A binder for this polymerase nucleotidyl transferase domain-containing protein from Armatimonadota had to satisfy two kinds of chemistry at once. The site combined exposed hydrophobic side chains with a polar region where aspartates lay near an arginine and a histidine. Covering the first releases water favorably, but covering the second is costly unless the buried groups find new partners.

The target sequence was: MTSDSLLQRFVQEVLPVICERLQPERVILFGSRARGEARCGSDLDVIVVAQAFADVPFLQRMPMMLRLARFPRHIDYLCYTPAEFEQAIQTSTLVNAAVREGRVLYPDSEEQAKPLSAATSTQV

The starting binder, an 86-residue helical miniprotein, was: SREERVRRLRERLKRKLKRRLRRLKAAVRNVFSDPATVEKNIAILDQVYDDAVRGIETKPPAEALDEEEIFREYVRGLLRRLAELQ

Backbone model:
Amino acid sequence: MTSDSLLQRFVQEVLPVICERLQPERVILFGSRARGEARCGSDLDVIVVAQAFADVPFLQRMPMMLRLARFPRHIDYLCYTPAEFEQAIQTSTLVNAAVREGRVLYPDSEEQAKPLSAATSTQV
Amino acid sequence: SREERVRRLRERLKRKLKRRLRRLKAAVRNVFSDPATVEKNIAILDQVYDDAVRGIETKPPAEALDEEEIFREYVRGLLRRLAELQ
Repeated sequence: MTSDSLLQRFVQEVLPVICERLQPERVILFGSRARGEARCGSDLDVIVVAQAFADVPFLQRMPMMLRLARFPRHIDYLCYTPAEFEQAIQTSTLVNAAVREGRVLYPDSEEQAKPLSAATSTQV
Repeated sequence: SREERVRRLRERLKRKLKRRLRRLKAAVRNVFSDPATVEKNIAILDQVYDDAVRGIETKPPAEALDEEEIFREYVRGLLRRLAELQ
């Protein structure tokens, strides 16, 4: 058991819904939880990068994310298209720090390493 | 005291809300280059903050300070103000 059970619940319960519905390029945990500095009551701070946001007015994106899946705590979503994210890396100290210090929750390298067809695939 | 504990709770909730809105405001400035569009979106967020703070301050202390319900009201307020601008 890790010391961050709220993060574990997010990864198990919310992240799959985000991936199914938005097919994001990236989901990044940032802030105190990503730095291992979280205290009781610390926010869950998440950047979502998805082309699907291109058709969604900026101020509607966070409410849209919160409605995708119920969760017992508020999640601070910052939502960008890939183009907006690339720009924000250059112009936002918060986003730049998230890229340097954040934890990429999706794509998950462990999940990507799983055999996709372990039951039938020939191991080469 | 109870009164001091409630005051500290209200202040903590207002600080959390202000930090959340500050992040959204900064993101607005990153996403939009047009100053008028930036100003319009910032004004929406400021009004939503003011509405939410009024809710925090006017609710009965113990029964109304459910952090998650306060946030849900903030999100509903945002959607309402966006609809008014259409």

All structures and binding outcomes described here were computed, not measured. Each candidate was built on the template, the best design up to that point, and compared with it.

## Candidate 1

When the binder took on Y74V+L82Q, its predicted engagement with the target was enhanced. Both edits lay in helix 3. The binder's Tyr74 had rested against target Met62, whereas valine made no lasting contact. At position 82, glutamine exchanged leucine's contact with target Leu59 for Pro57 and Gln60, plausibly suiting a partly polar rim. Neither edit could be credited alone, and both entered the template.

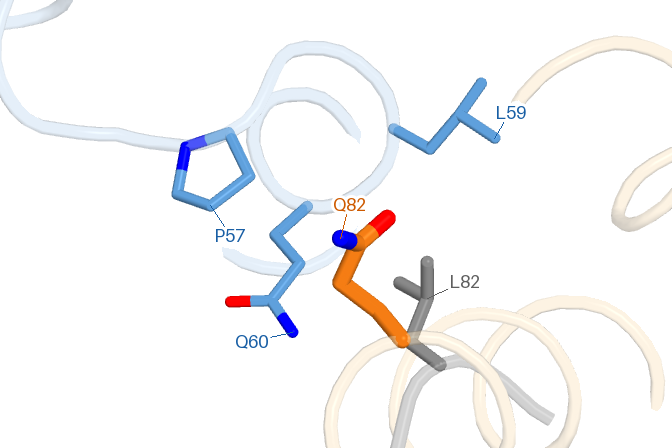
L82Q is shown near target Pro57, Leu59 and Gln60, with the old side chain gray, the new one orange and target residues blue. Throughout, dashed lines are the polar contacts of just the one model drawn; some don't hold up in repeat predictions, and the text doesn't count them.

## Candidate 2

The binder was modified through R20F+Q82E, and its predicted affinity fell. In helix 1, phenylalanine gave up arginine's salt bridge to target Asp43 and lay against Met62, His74 and Asp76. The binder's Glu82 kept only target Gln60, and its Glu68 lost hold of target Arg73 and His74. A rigid ring beside an aspartate or the new charge at the rim may have been responsible.

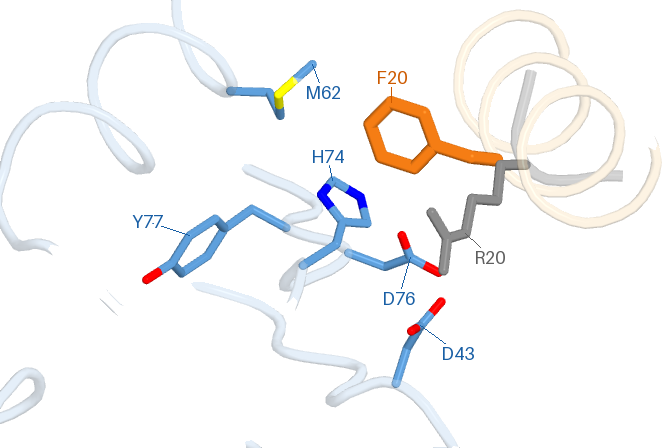
R20F is shown with target Asp43, Met62, His74 and Asp76.

## Candidate 3

In terms of predicted binding, L45F+E68I was a large step backward. In helix 2, the binder's Leu45 had touched target Leu59. In helix 3, its Glu68 had formed a salt bridge with target Arg73 and a hydrogen bond to the His74 backbone, neither possible for isoleucine. Both replacements lacked steady contacts, and the binder adopted a different pose.

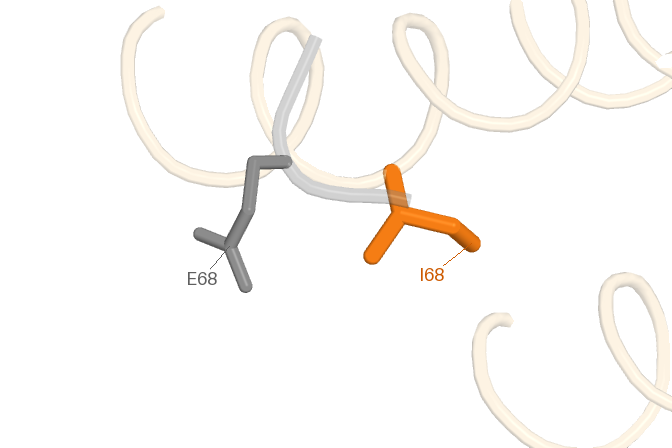
E68I is shown with the old binder laid onto the new pose and no target residue close enough to draw.

## Candidate 4

With L79A, predicted engagement was essentially preserved. The binder's Leu79, in helix 3, had leaned on target Pro63, while alanine only grazed Gln60. That hydrophobic contact seemed dispensable, although a new hydrogen bond from binder Lys16 to the target's Gly41 backbone may have compensated. The template kept leucine.

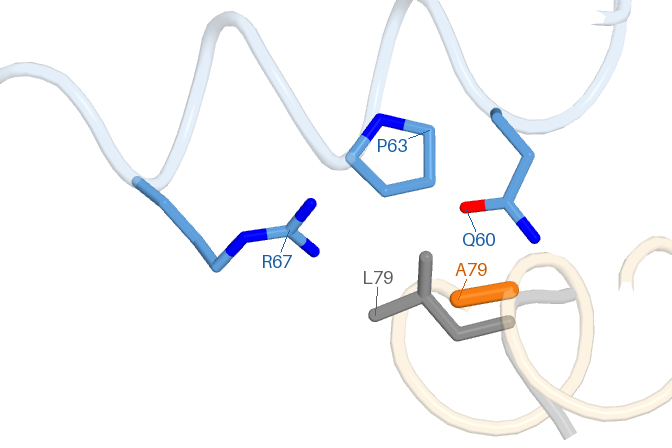
L79A is shown with target Gln60, Pro63 and Arg67.

## Candidate 5

The edit V28M lowered the binder's predicted affinity. Valine and methionine both met target Phe58 from helix 1. Elsewhere, a few contacts appeared and binder Glu68 lost its hydrogen bond to target His74. These shifts gave no clear explanation, though a longer, more flexible chain may have fitted less well beside the ring.

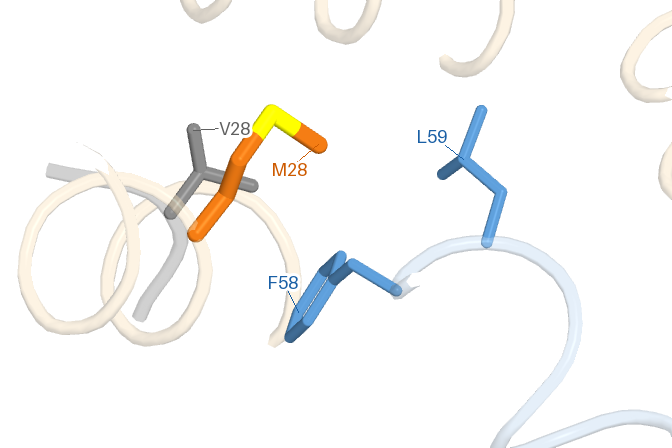
V28M is shown with target Phe58 and Leu59.

## Candidate 6

For predicted binding, R20M+N30D was an improvement over the template. Methionine gave up the salt bridge to target Asp43 and settled against Met62, His74 and Asp76. Further along helix 1, Asp30 replaced asparagine's hydrogen bond to target Thr91 with bonds to Tyr80 and Ser92, whose hydroxyls are good donors for a carboxylate.

Phenylalanine at position 20 had reached the same neighbors in candidate 2, so methionine's flexibility may have mattered, but the accompanying edits differed. Both edits were carried forward.

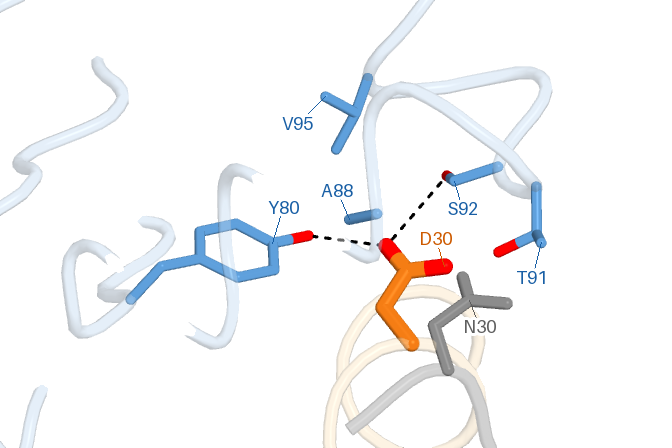
N30D is shown with target Tyr80, Ala88, Thr91 and Ser92.

## Candidate 7

Once the binder carried L24T+F71V, its engagement was predicted to be impaired. Its Leu24, in helix 1, had spanned target Phe58 and Met62, but the smaller, polar threonine merely brushed Phe58 and Leu78. Valine at 71 still reached target His74, while binder Met20 lost target Met62 and Asp76. Together, the smaller side chains probably left the interface underfilled.

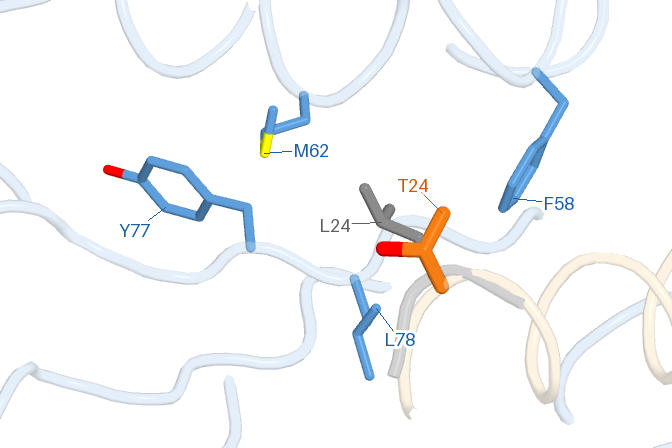
L24T is shown with target Phe58, Met62 and Leu78.

## Candidate 8

The binder was altered through K16R+D30Q, and its predicted affinity held steady. Arginine preserved lysine's salt bridge from helix 1 to target Asp43. Glutamine traded the hydrogen bonds with target Tyr80 and Ser92 for one to the Glu84 backbone, while binder Glu68 regained target Arg73 and His74. Gains and losses may have balanced, and the template stood.

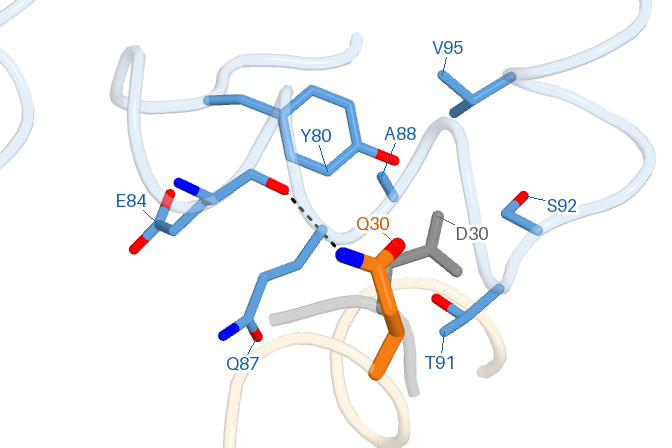
D30Q is shown with target Tyr80, Glu84, Ala88 and Ser92.

## Candidate 9

In predicted binding, R19Q was neither a gain nor a loss. The binder's Arg19, in helix 1, had begun with a salt bridge to target Asp43 but by now hardly reached it, and glutamine made no stable contact. Its charge apparently added little, though the template retained it.

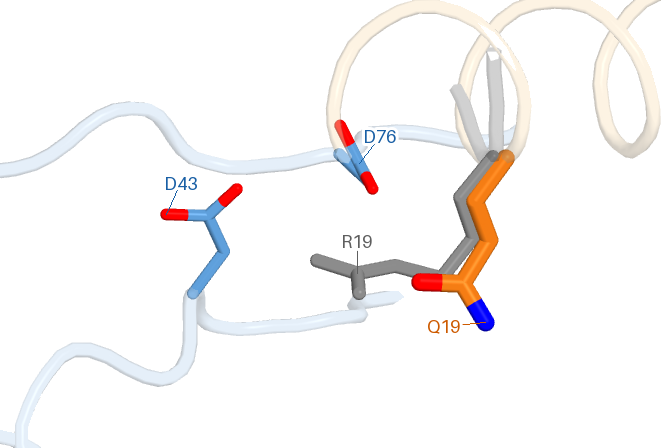
R19Q is shown with target Asp43 and Asp76.

## Candidate 10

When the binder took on L24Y+L78A, its predicted engagement was severely impaired. Tyrosine touched target Met62 and Leu78 but no longer Phe58, and binder Met20 and Arg23 each lost a hydrophobic neighbor. In helix 3, shortening the binder's own Leu78 removed its contact with target Pro63. Crowding at one position and a cavity at the other could both have contributed.

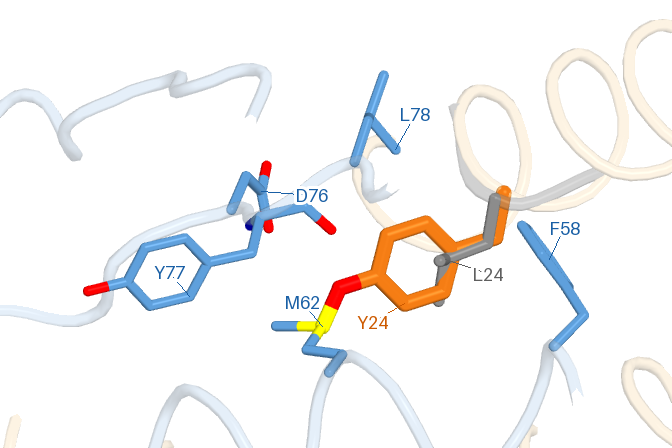
L24Y is shown with target Phe58, Met62 and Leu78.

## Candidate 11

After modification through D30H+V31A, predicted affinity fell sharply. Histidine bonded to target Thr91 in place of Tyr80 and Ser92. The binder's Val31 had touched target Phe58, Tyr80 and Glu84, whereas alanine reached only Phe58. The end of helix 1 thus lost both contacts with that tyrosine, a plausible cause of the drop.

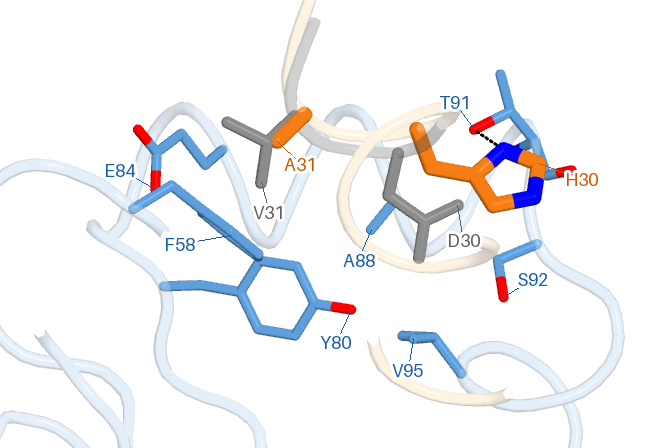
D30H+V31A is shown with target Phe58, Tyr80, Glu84, Thr91 and Ser92.

## Candidate 12

In terms of predicted binding, R23T+Q86L was a step backward. The binder's Arg23 had reached from helix 1 to form salt bridges with target Asp45 and Asp76 while lying against Phe30 and Leu78. Threonine kept only the contact with target Leu78. Neither terminal residue at 86 held the target, so the lost arginine was the likelier cause.

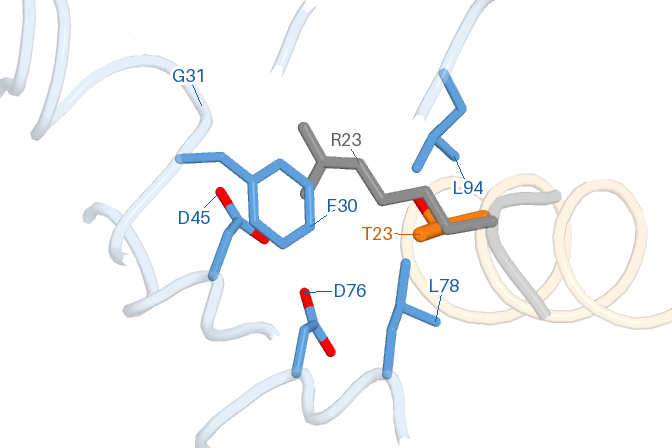
R23T is shown with target Phe30, Asp45, Asp76 and Leu78.

## Candidate 13

With V75P in the binder, predicted engagement was impaired. Proline kept valine's contact with target Pro63 and added Leu66, but further along helix 3, binder Gln82 lost target Leu59. Proline cannot donate a backbone hydrogen bond, so it may have distorted the helix enough to outweigh the extra contact.

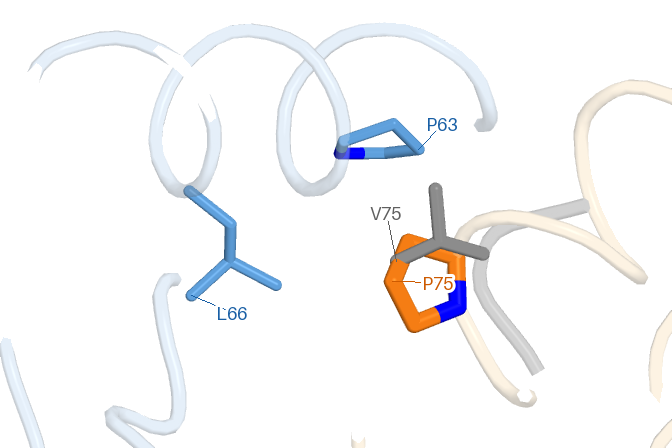
V75P is shown with target Pro63 and Leu66.

## Candidate 14

The edit Q82T left predicted affinity about level. The binder's Gln82 had touched target Pro57, Leu59 and Gln60, with a hydrogen bond to the Leu59 backbone. Threonine stayed against the latter two and bonded to Gln60 instead. The two polar arrangements seemed comparable, and the template was unchanged.

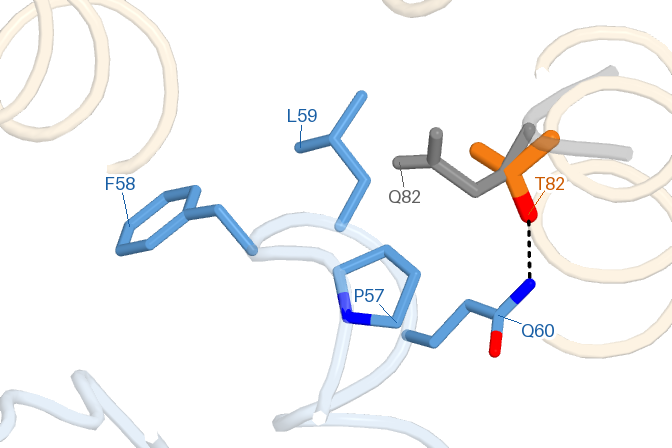
Q82T is shown with target Pro57, Leu59 and Gln60.

## Candidate 15

For predicted binding, I44R+Q86H was a setback. Arginine in helix 2 still met target Leu59, as isoleucine had, but brought a charge to a hydrophobic partner without forming a salt bridge. Position 86 remained out of steady contact, which suggested, without proving, that the arginine was the costly edit.

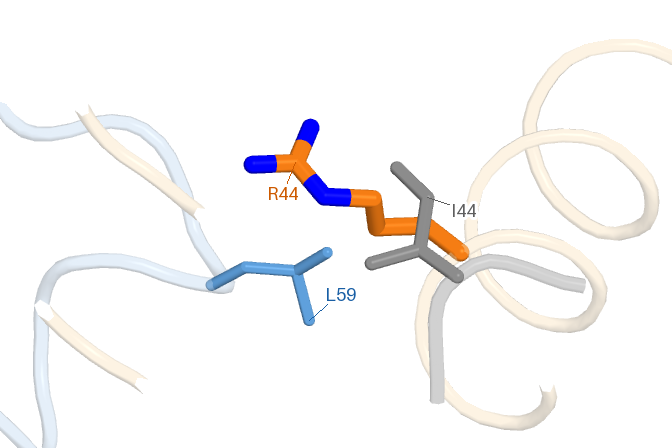
I44R is shown with target Leu59.

## Candidate 16

When the binder took on Q82M, its predicted engagement was enhanced. Methionine gave up glutamine's hydrogen bond and lay across target Leu59 and Pro63, a nonpolar surface suited to its flexible chain. The binder's Val75 and Leu78 left that proline, while its Glu68 and Arg72 made polar contacts with the target's Pro72–Arg73 loop. This single edit accounted for the gain, perhaps partly by reseating helix 3, and joined the template.

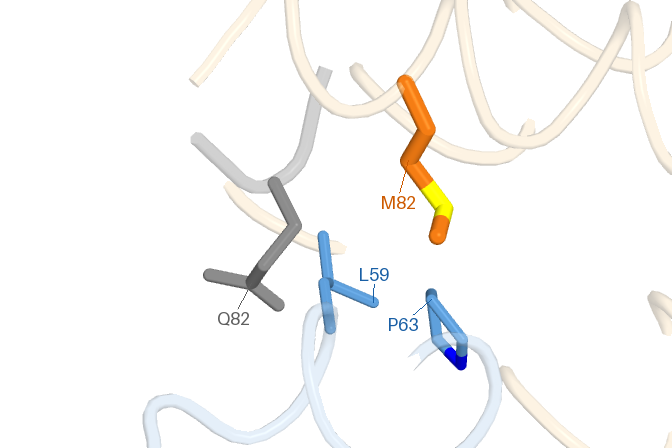
Q82M is shown with target Leu59 and Pro63, with the old binder laid onto the new pose.

## Candidate 17

The binder was modified through D30P+Q86S, and its predicted affinity declined. Proline kept contact with target Ala88 but lost the hydrogen bonds to Tyr80 and Ser92, and may have strained helix 1. The binder's Gln86 had by now bonded to target Gln60, and serine did likewise, leaving proline the more probable cause.

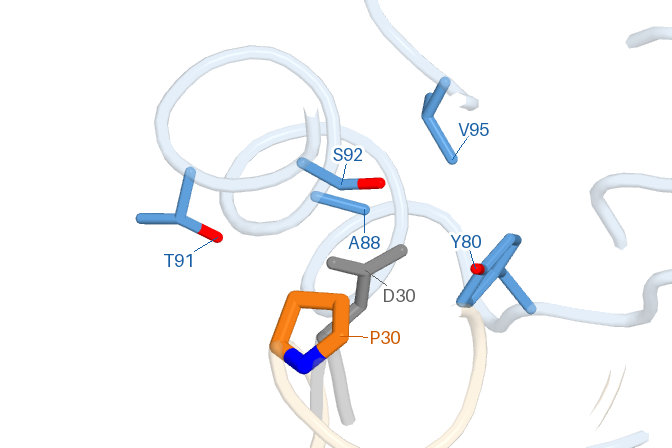
D30P is shown with target Tyr80, Ala88 and Ser92.

## Candidate 18

In predicted binding, A27V+R72F was on a par with the template. Valine in helix 1 added target Leu78 and Tyr80 to alanine's contact with Phe58, though binder Leu24 lost Phe58. Phenylalanine in helix 3 still lay along target Pro72, Arg73 and His74, shedding both a hydrogen bond and a likely repulsion with Arg73. These exchanges may have canceled, and neither edit was kept.

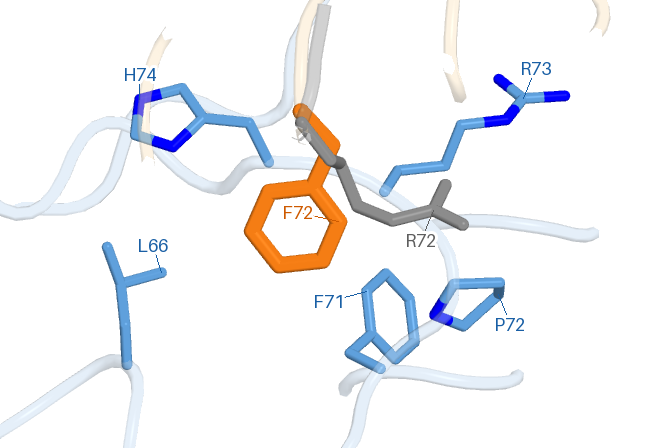
R72F is shown with target Pro72, Arg73 and His74.

## The resulting design

Candidate 16 was the best overall, differing from the start by R20M+N30D+Y74V+L82M. It was predicted to bind far better than the starting design, with a confidently modeled interface.

Its sequence was: SREERVRRLRERLKRKLKRMLRRLKAAVRDVFSDPATVEKNIAILDQVYDDAVRGIETKPPAEALDEEEIFREVVRGLLRRMAELQ

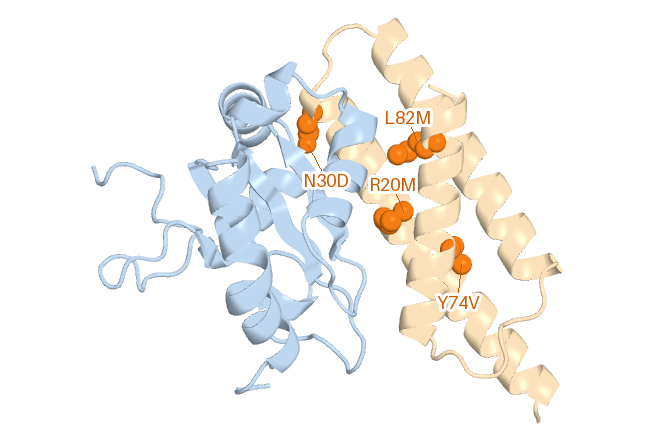
The final complex is shown with the target pale blue, the binder pale orange and side chains differing from the start as orange spheres.

The predictions favored aliphatic side chains over the target's hydrophobic patch. Binder Leu24, Val28 and Val31 surrounded target Phe58, binder Ile44 and Leu45 covered target Leu59, and binder Met82 spanned target Leu59 and Pro63, outperforming glutamine. Binder Met20 occupied the boundary between target Met62 and the polar His74 and Asp76.

Around that patch, they favored well-placed polar partners: arginine at binder position 23 for target Asp45 and Asp76, a positive charge at 16 for Asp43, glutamate at 68 near Arg73, and a hydrogen-bonding side chain at 30, where aspartate reached Tyr80 and Ser92. Much of this evidence came from paired edits, so individual contributions remained uncertain. Binder positions 19 and 79 tolerated the substitutions tried.

The predictions argued against proline within the contacting helices, a charge against target Leu59, loss of binder Arg23, and marked changes in size at binder positions 24, 28 and 31.